User: The site on this thioesterase domain-containing protein mixes greasy helical side chains with acids, amides and exposed loop backbone. How does a 94-residue minibinder cover the grease without leaving polar groups unpaired?

The target is: MTITEQEVAEICVQTMLASDQAVRNLGLTVDQVAAGHVTVSMLVTENLLNGFGTCHGGYIFTLADCAFAFACNSRNQMTVGQHCSITYVNPARRNDRLTAVAKEISQQGRSGLYDVRISNQDGLIVAEFRGHSRIFGGQLASHVDWA

The starting binder is: SLEPYRRLRYRVIAQAPDGELEALGEDVDFDEAAALVRRRARELGADLIAAAPAGDPASSVLFRVDPRDPRRRDSMRLFNWRTNAEFAVLAADD

Modelled complex:
Amino acid sequence: MTITEQEVAEICVQTMLASDQAVRNLGLTVDQVAAGHVTVSMLVTENLLNGFGTCHGGYIFTLADCAFAFACNSRNQMTVGQHCSITYVNPARRNDRLTAVAKEISQQGRSGLYDVRISNQDGLIVAEFRGHSRIFGGQLASHVDWA
Amino acid sequence: SLEPYRRLRYRVIAQAPDGELEALGEDVDFDEAAALVRRRARELGADLIAAAPAGDPASSVLFRVDPRDPRRRDSMRLFNWRTNAEFAVLAADD
């Protein structure tokens, strides 16, 4: 009986979700999970708005960073982000549902590269995010307190 | 209500404290899935997370048992896969 790559990805994301208070507090939803490919969504509530009435860029970054973190940890190797960048393309507004799709671009030894595209419910691109990851440990454990 | 989850068939995979993944059961019902997780957690003396997929990740149930917590030693907590929200606690059968 062989454990599949898809099953590994699902378990790894569940391990991270079990203790992730940021995801819970922001009401993020993990919509789809595959090895190196994770989709997360967020409703833009009034509490996320900046002084201009659009979604605060920090929350958009957090959404992207979560999708990135799940994607790069989806192969049961403990991984952290080393460098992340984001470009904000269009504003997000109250009641938008933002979807972040993280995709593995490259995994070269311990160094990984991931792209995350954030779009709204109409398919409008809100932001583009790139994460540089580093595998730093062994396998994820059921008690891993991940930062 | 647990009734929708009791009608599903489960493939039970456990994650050990060191991160190793172990298949515990294939095509089992809800009660057998819960029993497999509980038994293995007791053998390891450790908190065990098992994903019991139901074909749709949104419907899948995460079974968690922590045999080291004296207040919860034989109880099992059930979580919704997508939201990670606890929705039930199963007491030990005794």

Advisor: It needs both close packing and well-placed polar partners, which it presents mostly from its strands. Every structure and binding outcome here is a computer prediction, not a measurement. Edits are always to the binder, and each mutant is compared with the running best, initially the starting design.

User: If the binder carried L21Q+E22I, would its binding get stronger?

Advisor: No, it is predicted to weaken greatly. L21, on the second strand, nestles against the target's I3, V8 and I11, while E22 only grazes target I3. The mutant has no reliable pose. A polar amide facing that hydrophobic patch is the likelier problem, though the edits are not separated.

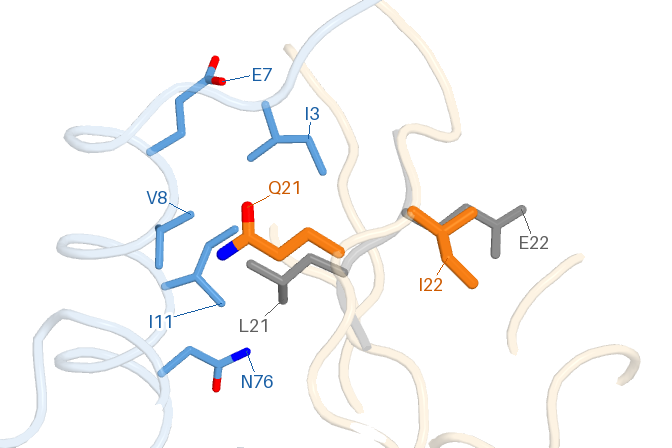
L21Q+E22I is overlaid on the earlier pose near target I3, V8 and I11, with old side chains gray, new ones orange and target residues blue. In every panel, a dashed line is a polar contact in that particular model; only those that persist from model to model count as bonds in the text.

User: Explain what R11Y+W81D does to binding.

Advisor: It severely impairs predicted binding, leaving the binder's placement uncertain. R11, on the first strand, forms a salt bridge with target E7 and a hydrogen bond to the backbone of target T2. Tyrosine cannot supply that charge. The loop residue W81 rests on target E10 and Q14, so aspartate would put one acid beside another.

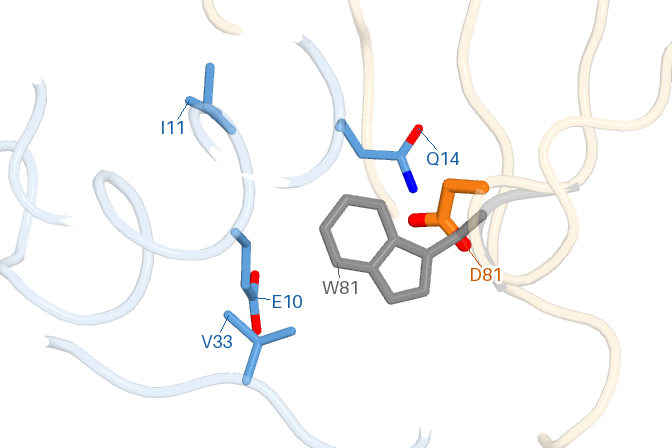
W81D is overlaid on the earlier pose beside target E10, I11, Q14 and V33.

User: Will the target be bound less tightly after E26F+A85K?

Advisor: Yes, less tightly, according to the model. E26, on the second strand, lies against target M1, and A85, on the sixth, has no lasting contact. Phenylalanine might seem a good neighbor for methionine, but no dependable pose emerges, and the old contacts do not explain the loss.

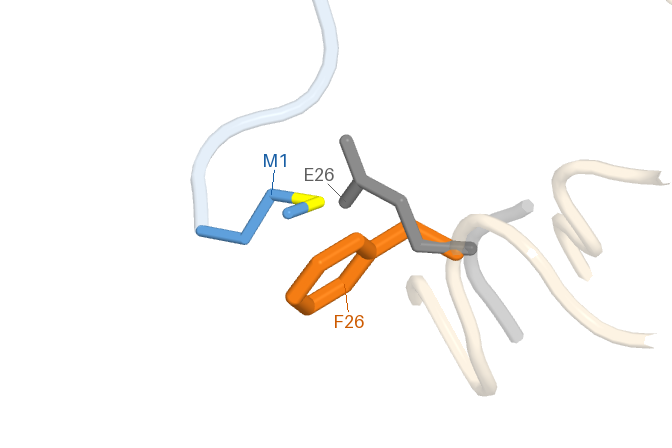
E26F is shown with target M1.

User: Would R11E+R64W make binding stronger?

Advisor: No, predicted binding falls steeply, with no convincing arrangement of the two chains. Glutamate at 11 would turn the attraction to target E7 into repulsion. R64, on the fourth strand, leans on target A18, where a rigid indole may fit poorly. Either edit could be responsible.

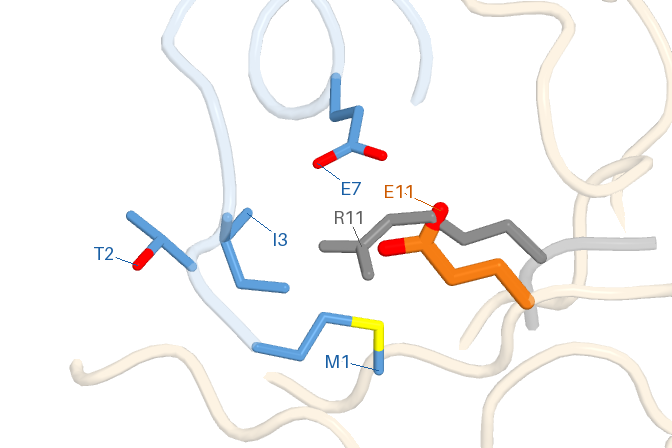
R11E is shown with target M1, T2, I3 and E7.

User: What does I13P+R82K do to binding?

Advisor: It is predicted to impair it greatly, and the pose is unresolved. I13 sits in the first strand against target I3, E7 and I11. Proline lacks a backbone NH and probably distorts that strand. Lysine keeps the charge that the loop residue R82 offers target D31, so it looks the milder change.

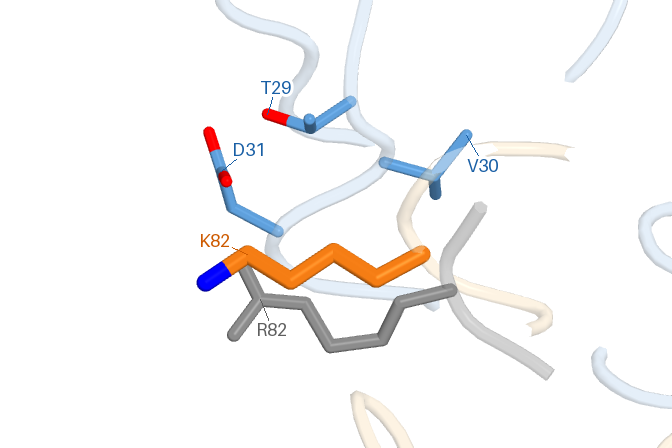
R82K is shown with target T29, V30 and D31.

User: Is the target held less tightly after L62R+W81R?

Advisor: No, about equally tightly in the prediction. On the fourth strand, position 62 trades a glancing touch on target Q14 for one on target A18. R81 keeps tryptophan's packing on target Q14 but not on E10, and the binder's N84 stops packing on target L17. Arginine's long chain may partly replace the ring. The starting design remains the running best.

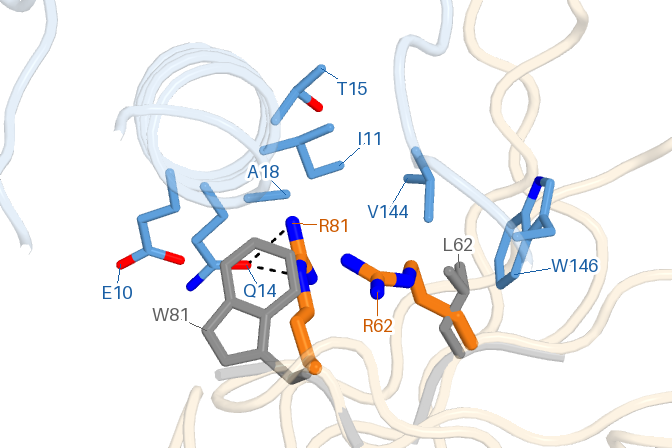
W81R and L62R are shown near target E10, Q14 and A18, with the old binder overlaid on the new pose.

User: If the binder carried P17Y+R82Y, would it bind more strongly?

Advisor: No, it is expected to bind far more weakly, without a trustworthy pose. P17 only brushes target A141 and S142, but its rigidity may shape the binder loop it occupies. Tyrosine at 82 also gives up the salt bridge to target D31.

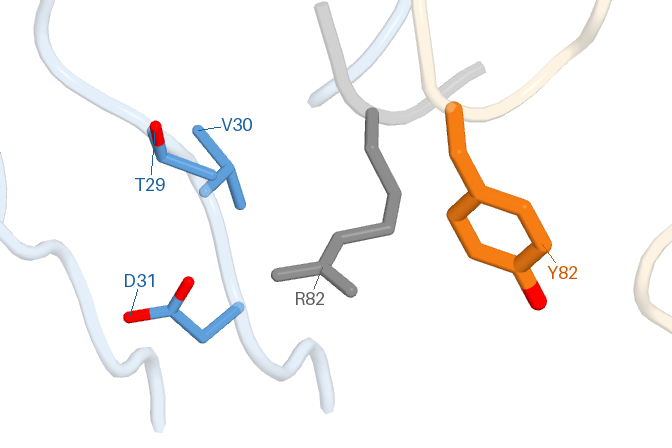
R82Y is shown beside target T29, V30 and D31.

User: Explain the effect of A16V+E20M.

Advisor: It impairs computed binding. A16, on the first strand, lightly touches target S142, and E20, on the second, lightly touches target Q139. Both replacements offer more grease to polar neighbors, but with such faint contacts and no settled mutant pose, the cause is unclear.

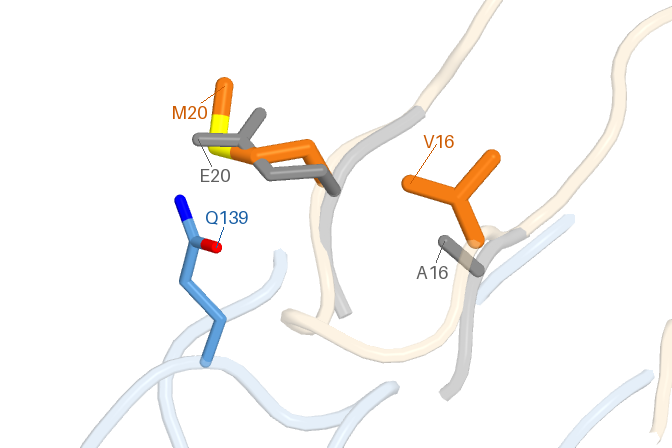
E20M and A16V are shown with target Q139.

User: Will L21D+N84F loosen the hold on the target?

Advisor: Yes, by a large predicted margin, and the model cannot place the binder with confidence. Aspartate would press a charge into the target's I3, V8 and I11 patch, which is probably costly. On the sixth strand, N84 packs on target L17 and hydrogen-bonds to its backbone, a bond phenylalanine's side chain cannot make.

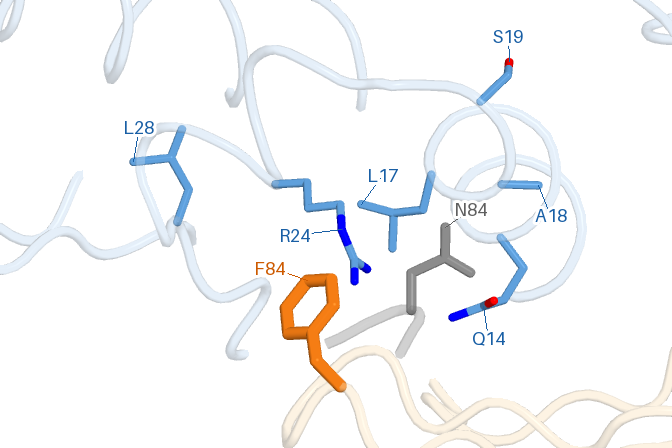
N84F is overlaid on the earlier pose near target L17, A18, R24 and L28.

User: Would binding strengthen with E22K+A85I?

Advisor: No, the prediction is weaker binding and an uncertain pose. E22 is barely within reach of target I3, and A85 has no steady partner, so the contacts offer little explanation. Effects on the binder's own strands are possible.

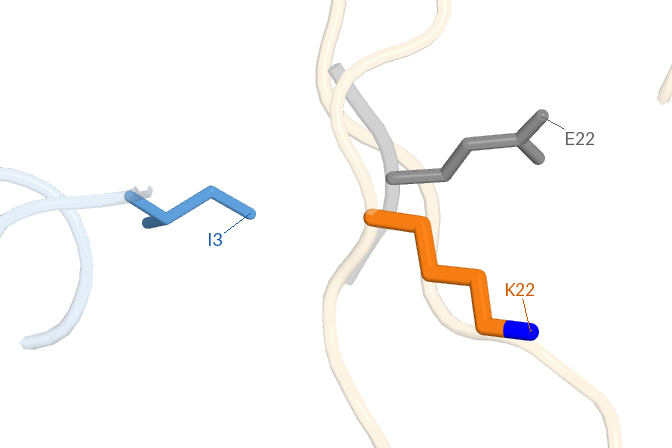
E22K is shown with target I3.

User: Explain how P53F+N84R affects binding.

Advisor: It greatly enhances predicted binding, and this mutant becomes the running best. P53, on the third strand, has no steady contact, whereas F53 lies against target E7 and E10. R84 gives up asparagine's hold on target L17, instead packing on target R24 and hydrogen-bonding to the backbone of target L28. The binder's L62 and F79 also gain target W146. The ring and the longer hydrogen-bond donor plausibly both help, but their shares are unknown.

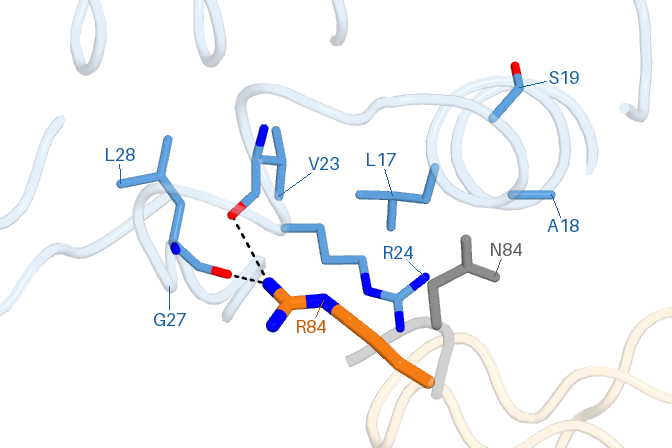
N84R is shown with target L17, V23, R24 and L28.

User: Will the target be bound less tightly after E26D+I49P?

Advisor: Yes, much less tightly in the model, which finds no credible pose. Aspartate shortens the side chain lying on target M1. I49 now only skims target T15 and W146, but it belongs to the third strand, whose backbone hydrogen bonding proline could disrupt.

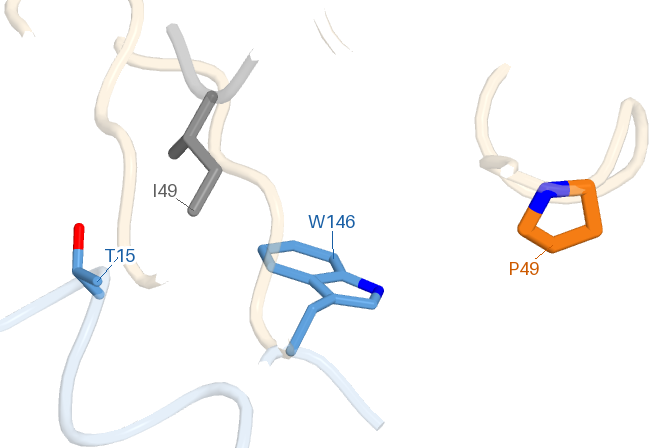
I49P is overlaid on the earlier pose near target T15 and W146.

User: If the binder carried Q15F+L90P, would its binding get stronger?

Advisor: Yes, it is predicted to get stronger, making this the running best. On the first strand, Q15 hydrogen-bonds to target T15, while F15 packs against target I11, T15 and A141. The binder's F79 gains target L17, and its L62 loses target W146. Loop position 90 has no steady contact either way, so covering nonpolar surface with F15 is the likelier benefit, though both edits carry forward.

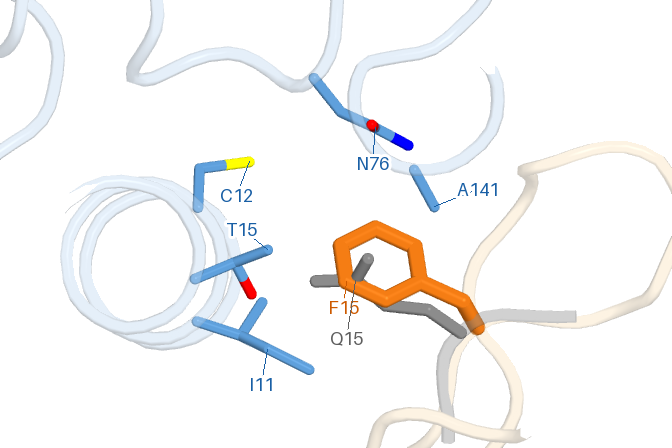
Q15F is shown with target I11, T15 and A141.

User: What does E26D+A51V do to binding?

Advisor: It leaves predicted binding essentially unchanged, and neither edit is kept. D26 barely reaches target M1. On the third strand, V51 retains alanine's contact with target I11 and adds Q14, while the binder's L62 gains target T15. Small gains and losses may cancel. Since E26D is tolerated here, proline looks the likelier culprit in E26D+I49P.

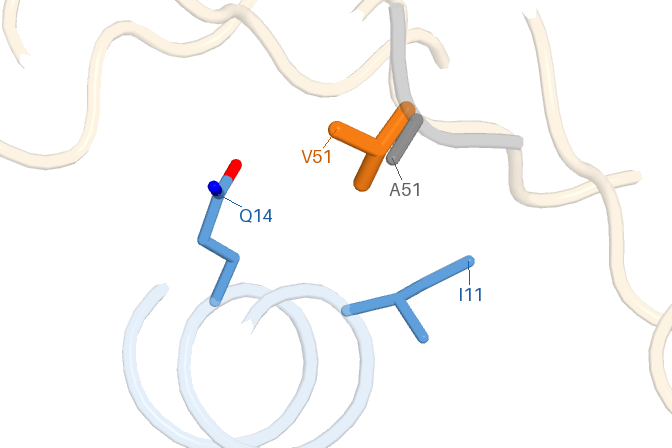
A51V is shown with target I11 and Q14.

User: Is the target bound less tightly after E20D+L21M?

Advisor: Yes, less tightly, the model predicts. In the running best, E20 hydrogen-bonds to target Q139, but the shorter D20 only grazes Q139 and N76. M21 still covers target I3, V8 and I11 and adds N76, and the binder's L62 regains target W146. The lost hydrogen bond, or methionine's greater flexibility, may outweigh the added contacts.

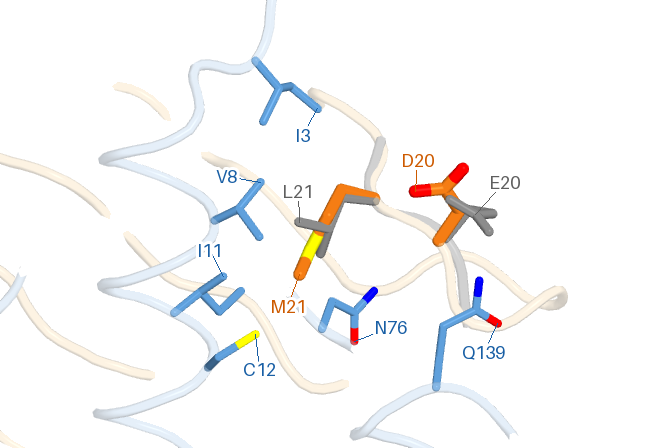
L21M and E20D are shown with target I3, V8, I11, N76 and Q139.

User: Would R11L+F79G strengthen binding?

Advisor: No, it greatly weakens computed binding. L11 barely meets target T2 and E7, losing arginine's salt bridge, backbone hydrogen bond and packing on target M1. On the fifth strand, G79 abandons phenylalanine's contacts with target L17 and A18. The binder's E20 also loses its bond to target Q139. New contacts from binder I13 to target I11, and from the backbone of binder P17 to target Q139, apparently cannot compensate.

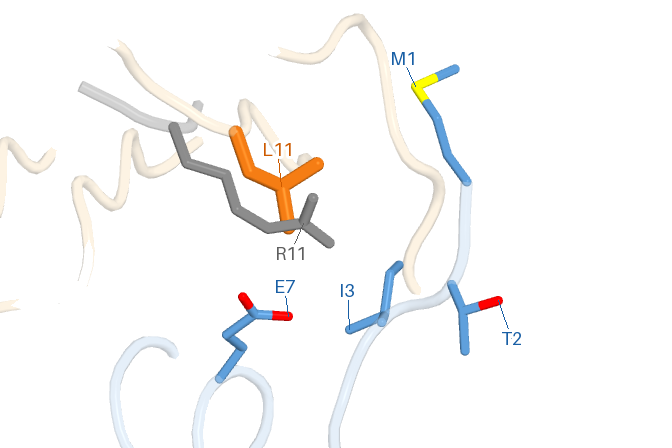
R11L is shown with target M1, T2, I3 and E7.

User: Which design is best overall?

Advisor: The one carrying Q15F+P53F+N84R+L90P. It is predicted to bind far better than the start, with a confidently modelled interface.

Its sequence is: SLEPYRRLRYRVIAFAPDGELEALGEDVDFDEAAALVRRRARELGADLIAAAFAGDPASSVLFRVDPRDPRRRDSMRLFNWRTRAEFAVPAADD

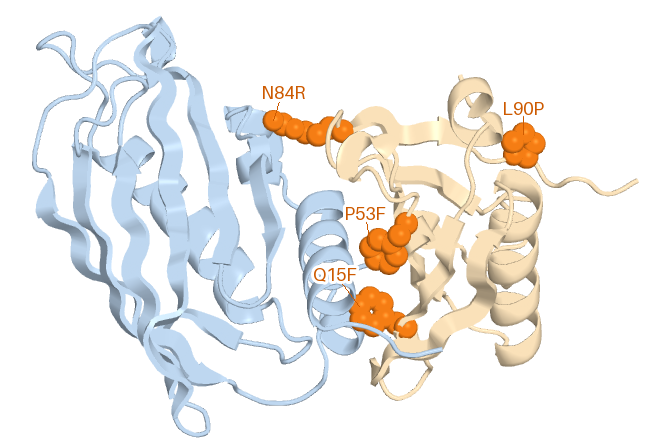
The final complex shows the target in pale blue, the binder in pale orange and the side chains that differ from the start as orange spheres.

User: So what does this target want from a binder?

Advisor: The predictions favor hydrophobic cover along the target's first helix, with the binder's I13 and L21 around target I3, F15 and L21 on target I11, and F53 against target E7 and E10. Further along, the binder's F79 and W81 cover target L17, although arginine at 81 is tolerated alongside L62R in the starting design.

Around that packing, they favor long polar side chains. The binder's R11 pairs with target E7 and the T2 backbone, and its E20 reaches target Q139. Its R82 bonds to the backbone of target V30 and D31, and its R84 to that of target V23 and L28, while its E86 forms a salt bridge with target R24.

They disfavor replacing R11, putting polar groups at 21, shortening E20, stripping the ring from 79 and placing proline at strand positions 13 or 49. Every mutant carries a pair of edits, so each of these preferences remains an inference.